Antibody replacements against a putative pterin-4-alpha-carbinolamine dehydratase

Target, a putative pterin-4-alpha-carbinolamine dehydratase from Actinomycetes: MAESRTPLDDGTIQTRLDELPDWHGDRSGITRVVELPSFPEAIAVVDAVAQVAEEMDHHPDIDIRWRTLTFHNVTYTENAVTALDLELARRIDDVVARHSG

Starting antibody Fv, numbered sequentially along each chain: VH: QVKLVQSGAEVKKPGASVKVSCKASGYNFITSFYAWVRQAPGQGLEWIGEIILLRDKTNYAQKFQGRATMTADTSTSTVYMELSSLRSEDTAVYYCARDNVAMLALDVWGQGTTVTVSS VL: DIQMTQSPSSLSASVGDRVTITCQASQDIRNHLNWYQQKPGKAPKLLIYYADKLQSGVPSRFSGSGSGTDYTFTISSLQPEDIATYYCQQDYRGRSTFGGGTKVEIK

Predicted structure:
Amino acid sequence: MAESRTPLDDGTIQTRLDELPDWHGDRSGITRVVELPSFPEAIAVVDAVAQVAEEMDHHPDIDIRWRTLTFHNVTYTENAVTALDLELARRIDDVVARHSG
Amino acid sequence: QVKLVQSGAEVKKPGASVKVSCKASGYNFITSFYAWVRQAPGQGLEWIGEIILLRDKTNYAQKFQGRATMTADTSTSTVYMELSSLRSEDTAVYYCARDNVAMLALDVWGQGTTVTVSS
Amino acid sequence: DIQMTQSPSSLSASVGDRVTITCQASQDIRNHLNWYQQKPGKAPKLLIYYADKLQSGVPSRFSGSGSGTDYTFTISSLQPEDIATYYCQQDYRGRSTFGGGTKVEIK
């Protein structure tokens, strides 16, 4: 994933976000807010996302407010959104969708 | 450390029902997803459905809608699959498996339960 | 439901040969494609998940690749203990499905 650490411009990011309708943001970071049916399910989603992040060696910021999760993705070493942040967003969406289904 | 242990072999007549159990140990029971998969003699693997305990939700393959019922007993860490209106083509080995919520893959499997449907 | 087309249905190869098995999904499954090994009389065993991630304890001669609808499983150097039937499975949103299986034999 070496090329995926290259900062993306805002035009590219918005094109990619067209495929991630629950994510919003720009070059400075992308964010999704999701409410789960219960606190235990929210924690289960956090745990699953943590495993994904470890596999990718790329991690989101996670804010947990009861059963509402806020995920924020940015590549801090680049101070910008990269392809890794978009891939992580896709993986988070798949975890959330499986728990929401 | 996670283990799934299934109930023993069953012989049933056409038209009957069978209920197979799958006891989970060594891990968080209620936060896991559990799938059922069967395999007829000489045939491939066939996904029947899954149960999501935190959501109290089941999801069945179209073929099994209306015949399969999945339930759980949290006090015994056991999931169940009941198949009704049995026919000879339901003769198979029935497996339970844990669907790992991060991998989205069946990473732990029970030993299988042979169900034979014959006159 | 998403159909999985697995090819070939069987193959024979010599010890040391490279073996390739393919699966095609009827729609994009976003890399949620898993590979299982099943030996006679045994439960299936997970080898690869998320298209190319190797399960813990699985030898490195096993690998997966692909994206979208087209996925490939490879044994880089076939060993006698690799005689088994191999299955792909999509586990993408809701109703999972398996491929038809590929029986691998030694010549």

Nothing here was tested in a laboratory; all structures and effects on binding are computed predictions.

Step 1. VL D91 and R93, in CDR-L3, form salt bridges with target R98 and D94 respectively, and R93 also lies against target A97. What follows from D to S at position 91 and R to S at position 93?

Result: Computed binding is about unchanged, and the starting design remains the reference, the best so far. S91 keeps the backbone hydrogen bond that D91 made to R98, while S93 only grazes R98. The lost salt bridges appear dispensable, perhaps because other antibody residues pair with the same charges.

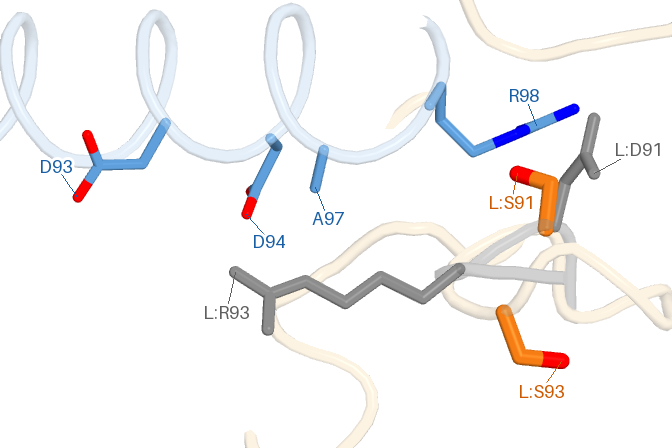
VL D to S at position 91 and R to S at position 93 near target D94, A97 and R98, with old side chains gray, new ones orange and target residues blue. Throughout, dashed lines are the polar contacts of just the one model drawn; some don't hold up in repeat predictions, and the text doesn't count them.

Step 2. VH E50 in CDR-H2 pairs with target R98, and framework VL Y49 rests on target E55 and hydrogen-bonds to it. How do VH E to M at position 50 and VL Y to F at position 49 fare together?

Result: The variant is a far poorer predicted binder, with no reliable placement on the target. Methionine lacks the charge and phenylalanine the hydroxyl for those bonds; either loss could be responsible.

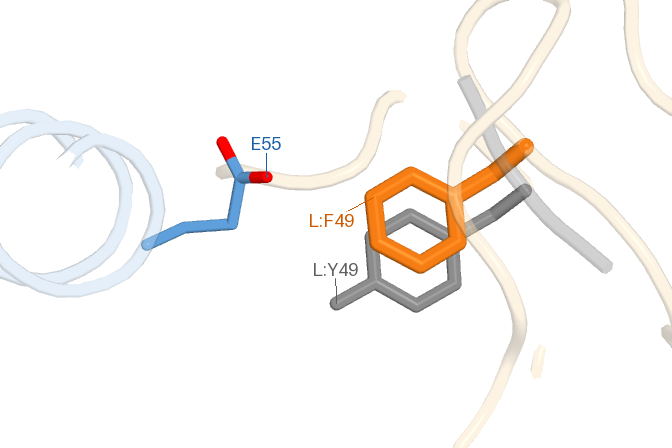
VL Y to F at position 49 beside target E55.

Step 3. VH R55 in CDR-H2 touches target P37, pairs with E41 and hydrogen-bonds to the backbone of H99 and S100. VL R30 in CDR-L1 engages target R90 and D94, while VL Y49 meets E55 and VL D91 meets R98. What comes of VH R to H at position 55, with VL R to P at position 30, Y to N at position 49 and D to N at position 91?

Result: Computed binding goes down sharply, and the pose is uncertain. Polar contacts across the site are disturbed at once, so no single replacement can be blamed.

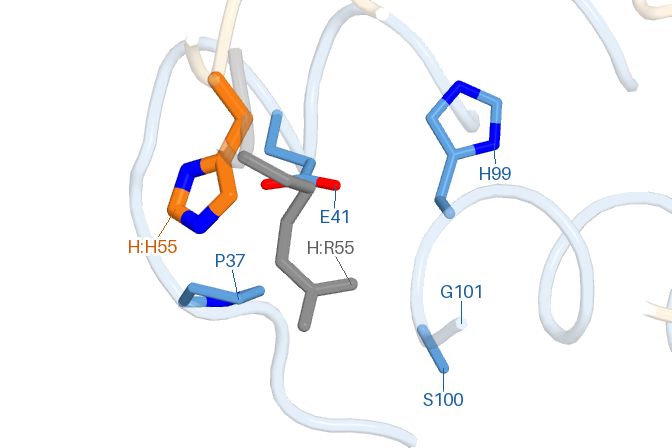
VH R to H at position 55 among target P37, E41, H99 and S100.

Step 4. VH M103 in CDR-H3 brushes target Q51. VL Y50 in CDR-L2 contacts target E87 and R91, VL R93 pairs with D94, and its neighbor G94 skims R98. What about VH M to S at position 103, with VL Y to R at position 50, R to L at position 93 and G to A at position 94?

Result: This set comes out behind in the prediction and yields no dependable pose. An arginine facing target R91 might be repelled, but that effect is not isolated.

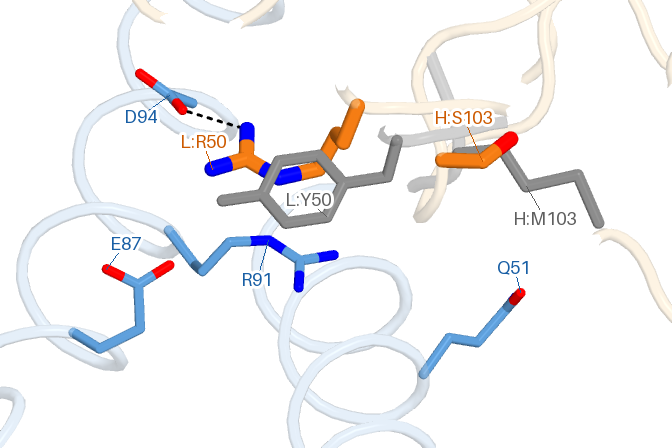
VL Y to R at position 50 and VH M to S at position 103, with target Q51, E87 and R91.

Step 5. VH T31 in CDR-H1 has no consistent target contact, and VH I52 in CDR-H2 only grazes target R98. What do T to S at position 31 and I to E at position 52 do?

Result: The modelled interface improves, and this design becomes the reference. S31 still has no consistent partner, and E52 sits near target E41, a like charge. These contacts do not explain the gain.

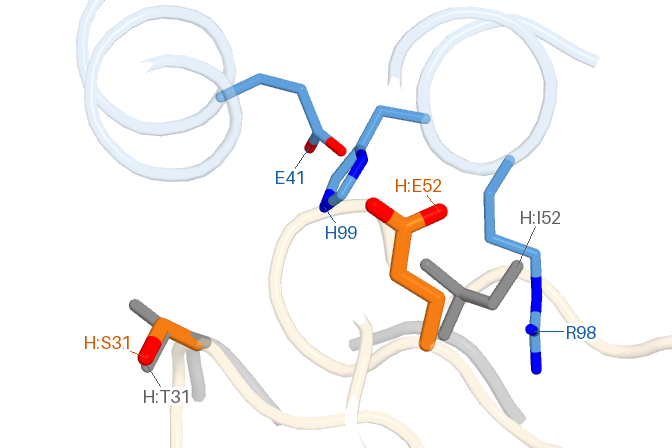
VH I to E at position 52 and T to S at position 31, with target E41, R98 and H99.

Step 6. VH E50 pairs with target R98, E52 lies near E41, R55 touches P37, E41 and the H99 backbone, and L104 in CDR-H3 rests on R98. How does VH respond to E to Y at position 50, E to H at position 52, R to Y at position 55 and L to E at position 104?

Result: The combination is predicted to destabilize the complex. Y50 trades the salt bridge for a hydrogen bond to the R98 backbone, and E104 touches R98 without forming one. H52 and Y55 scarcely reach the target, and VH L54, K57 and A102 lose contacts too. A looser CDR-H2 grip is a plausible cause.

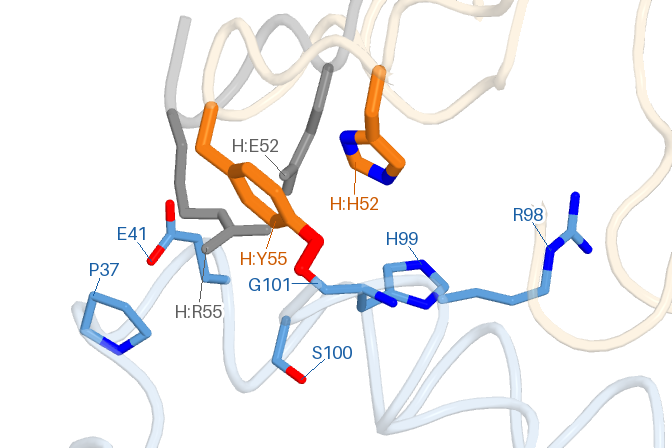
VH R to Y at position 55 and E to H at position 52 near target P37, E41 and H99.

Step 7. VH D99 in CDR-H3 and VL D91 both pair with target R98, VH E52 neighbors E41, and VL K53 in CDR-L2 rests on E55. What happens with VH E to T at position 52 and D to E at position 99, plus VL K to R at position 53 and D to P at position 91?

Result: Computed binding goes down. VH E99 preserves its salt bridge, but VH T52 and VL P91 have no lasting target contact, and VL R53 approaches the like charge of target R91. Repulsion, a proline-constrained loop or undoing part of step 5 could each contribute.

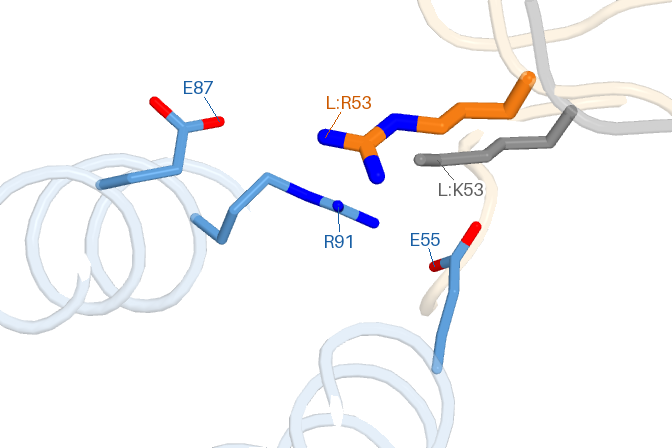
VL K to R at position 53 near target E55, E87 and R91.

Step 8. With VL K53 lying against target E55, what does K to L at position 53 do alone?

Result: The modelled interface deteriorates. Leucine makes only glancing contact with E55 and target R91. A long, flexible, polar side chain probably suits this charged patch better than a branched hydrocarbon.

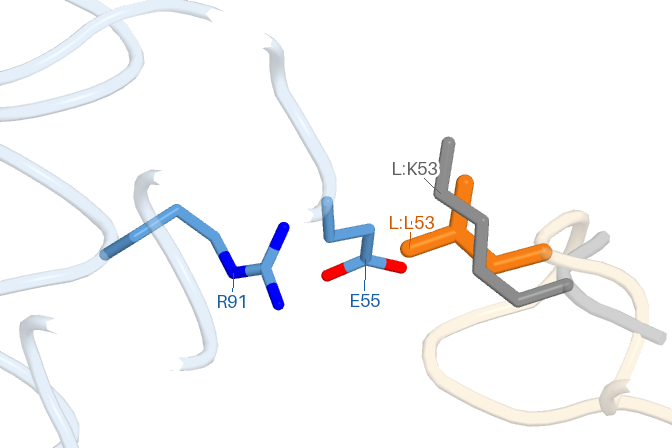
VL K to L at position 53 beside target E55 and R91.

Step 9. VL H32 in CDR-L1 lies against target D94 and hydrogen-bonds to it. What is the effect of H to R at position 32?

Result: The variant is a far better predicted binder and takes over as the reference. R32 itself hardly meets D94. Instead, VL Y50 gains a hydrogen bond to D94 and contact with target R90, while VH A102 leaves target A48 and bonds through its backbone to R91. VL R30 also no longer crowds the like-charged R90. The benefit seems indirect, arising as neighbors settle differently.

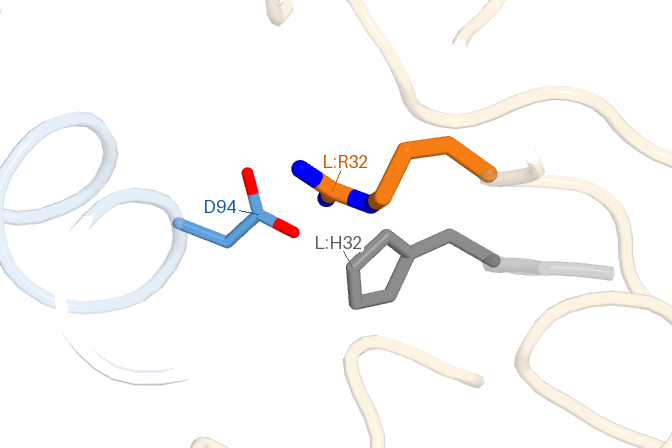
VL H to R at position 32 beside target D94.

Step 10. In VL, N31 of CDR-L1 brushes target R90 and R32 brushes D94, while Q55 of CDR-L2 and D91 now lack consistent target contacts. What follows from N to D at position 31, R to H at position 32, Q to H at position 55 and D to S at position 91?

Result: Computed binding goes up, and all four replacements enter the reference. H32 regains its hydrogen bond to D94, D31 only skims R90, and H55 and S91 have no regular partner. VH V101 now rests on target V95 and R98, and VL K53 on R91. Closer packing may help, though no replacement can be credited alone. Arginine at VL position 32 is evidently unnecessary in this setting.

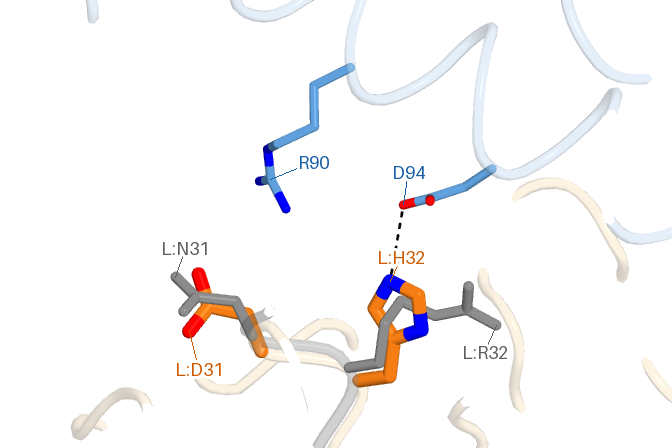
VL R to H at position 32 and N to D at position 31, with target R90 and D94.

Step 11. VH R55 now touches target P37, pairs with E41 and hydrogen-bonds to the G101 backbone. How does R to I at position 55 fare?

Result: It comes out far behind in the prediction. Isoleucine touches target P40 and E41 but can form neither polar bond. The pose shifts, with VH L54 sliding from those residues to A44. The arginine probably anchors this end of the interface.

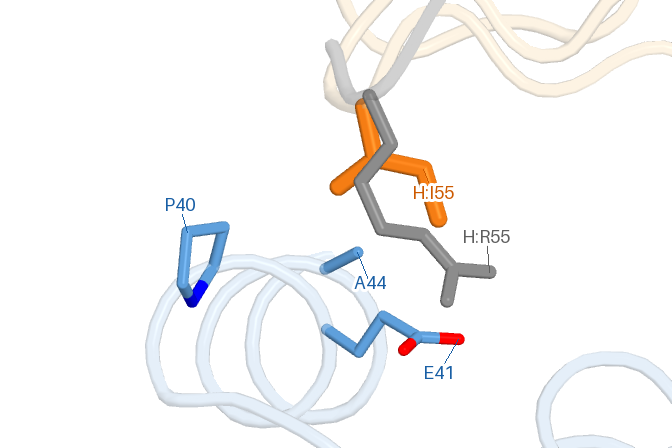
VH R to I at position 55 near target P40, E41 and A44, with the old binder laid onto the new pose.

Step 12. In CDR-H1, VH S31 grazes target A44 and H99, and F33 lies against R98 and H99. VH R55 holds E41, and VL Y50 contacts R90, R91 and D94. What comes of VH S to T at position 31, F to V at position 33 and R to M at position 55, with VL Y to H at position 50?

Result: The modelled interface deteriorates severely, leaving no trustworthy pose. Losing the arginine could suffice, given step 11, but shrinking the aromatic side chains may add to the damage.

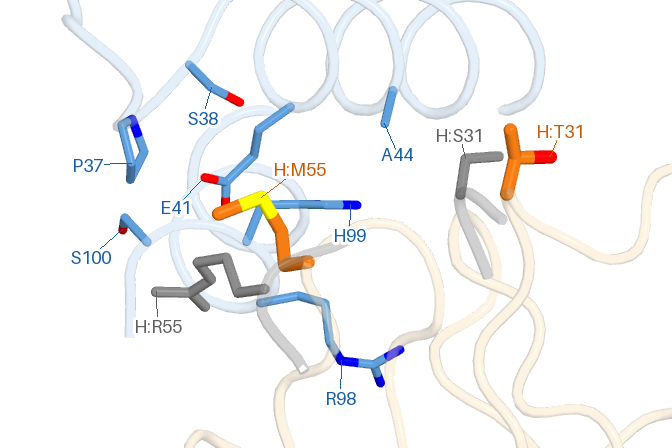
VH R to M at position 55 and S to T at position 31, with target P37, E41, A44 and H99.

Step 13. VH S31 has only slight contact with target A44 and H99. What does S to T at position 31 do by itself?

Result: Predicted binding stays about level, and the reference keeps serine. Threonine rests on A44, and VL H32 sits closer to target D94, without evident benefit. This suggests that position 52 mattered more in step 5, although the surrounding design has since changed.

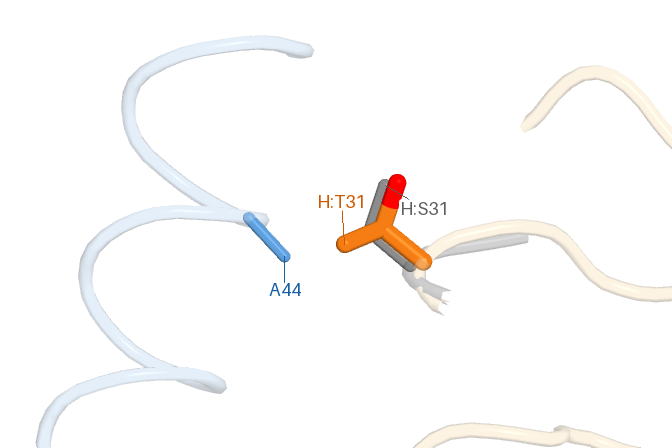
VH S to T at position 31 beside target A44.

Step 14. VL R30 by now only skims target R90. How does R to N at position 30 compare?

Result: The prediction is essentially a tie, so the reference stands. Asparagine also just brushes R90. The position has probably become too peripheral for its charge to matter.

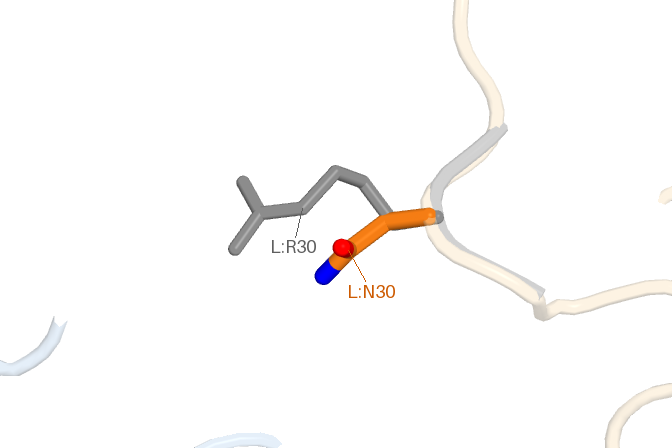
VL R to N at position 30, with no target residue close enough to be drawn.

Step 15. VH R55 links target E41 with the G101 backbone. What happens with R to F at position 55?

Result: Phenylalanine is predicted to destabilize the complex greatly. It lies against target S38 and E41 without polar bonds. VH K57 loses its hydrogen bond to G101, and VH V101 moves from target V95 and R98 to H99. Bulk apparently cannot substitute for arginine's charge and hydrogen-bond donors.

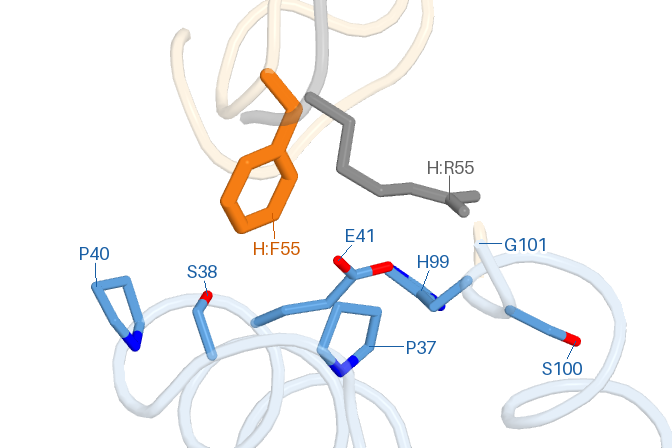
VH R to F at position 55 among target S38, E41 and G101.

Step 16. VH R55 bonds to target E41 and G101, while VL D31 grazes R90. What about VH R to H at position 55 with VL D to E at position 31?

Result: This pair makes a poorer predicted binder. VH H55 touches target P37 and hydrogen-bonds to E41, but lacks the salt bridge and the G101 bond. The longer VL E31 gains a salt bridge with R90. Histidine may partly stand in for arginine, or the new bridge may soften the loss.

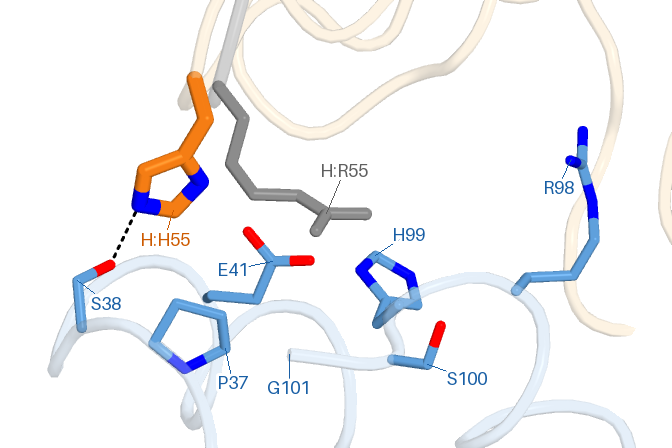
VH R to H at position 55 near target P37, E41 and G101.

Step 17. VH D99 pairs with target R98, and its CDR-H3 neighbor N100 brushes Q51. VL H32 and Y50 both hydrogen-bond to D94. What follows from VH D to S at position 99 and N to Y at position 100, with VL H to I at position 32 and Y to E at position 50?

Result: Computed binding drops steeply, and no pose is convincing. The set removes an acid from beside R98 and swaps the donors to D94 for a hydrocarbon and a like charge. Any of these could contribute.

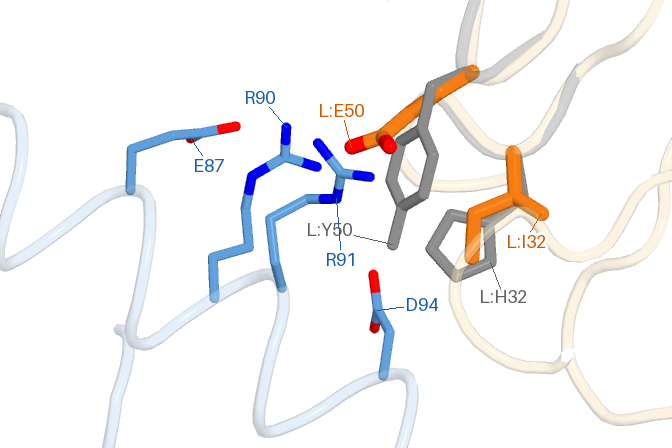
VL Y to E at position 50 and H to I at position 32 near target R90, R91 and D94, with the variant laid onto the earlier design's pose.

The best design overall is the reference from step 10: VH: QVKLVQSGAEVKKPGASVKVSCKASGYNFISSFYAWVRQAPGQGLEWIGEIELLRDKTNYAQKFQGRATMTADTSTSTVYMELSSLRSEDTAVYYCARDNVAMLALDVWGQGTTVTVSS VL: DIQMTQSPSSLSASVGDRVTITCQASQDIRDHLNWYQQKPGKAPKLLIYYADKLHSGVPSRFSGSGSGTDYTFTISSLQPEDIATYYCQQSYRGRSTFGGGTKVEIK

It carries VH T to S at position 31 and I to E at position 52, and VL N to D at position 31, Q to H at position 55 and D to S at position 91. VL position 32 has returned to histidine. The design is a far better predicted binder than the start, and its interface is modelled with confidence.

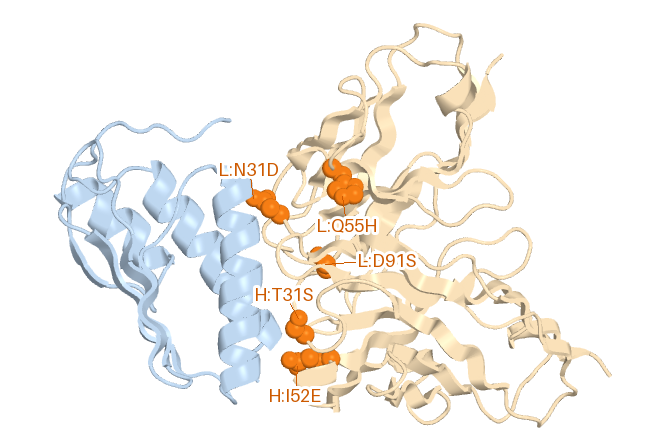
The whole final complex, with the target pale blue, the binder pale orange and side chains that differ from the start as orange spheres.

The predictions most clearly favor arginine at VH position 55, reaching both target E41 and the backbone at the target's C-terminus. They also favor lysine over leucine at VL position 53, near target E55 and R91.

Elsewhere the evidence comes from contacts and grouped replacements. The favored design meets target R98 with acids at VH positions 50 and 99, and surrounds it with the hydrophobic VH F33, V101 and L104. It offers hydrogen-bond donors to target D94 through VL H32 and Y50, and to E55 through VL Y49. VH E52 is worth retaining, though its role is unexplained.

The predictions tolerate threonine at VH position 31, asparagine at VL position 30, and serines at VL positions 91 and 93. They argue against hydrophobic replacements at VH position 55 or VL position 53, and against stripping several polar partners from target R98, D94 and E55 at once.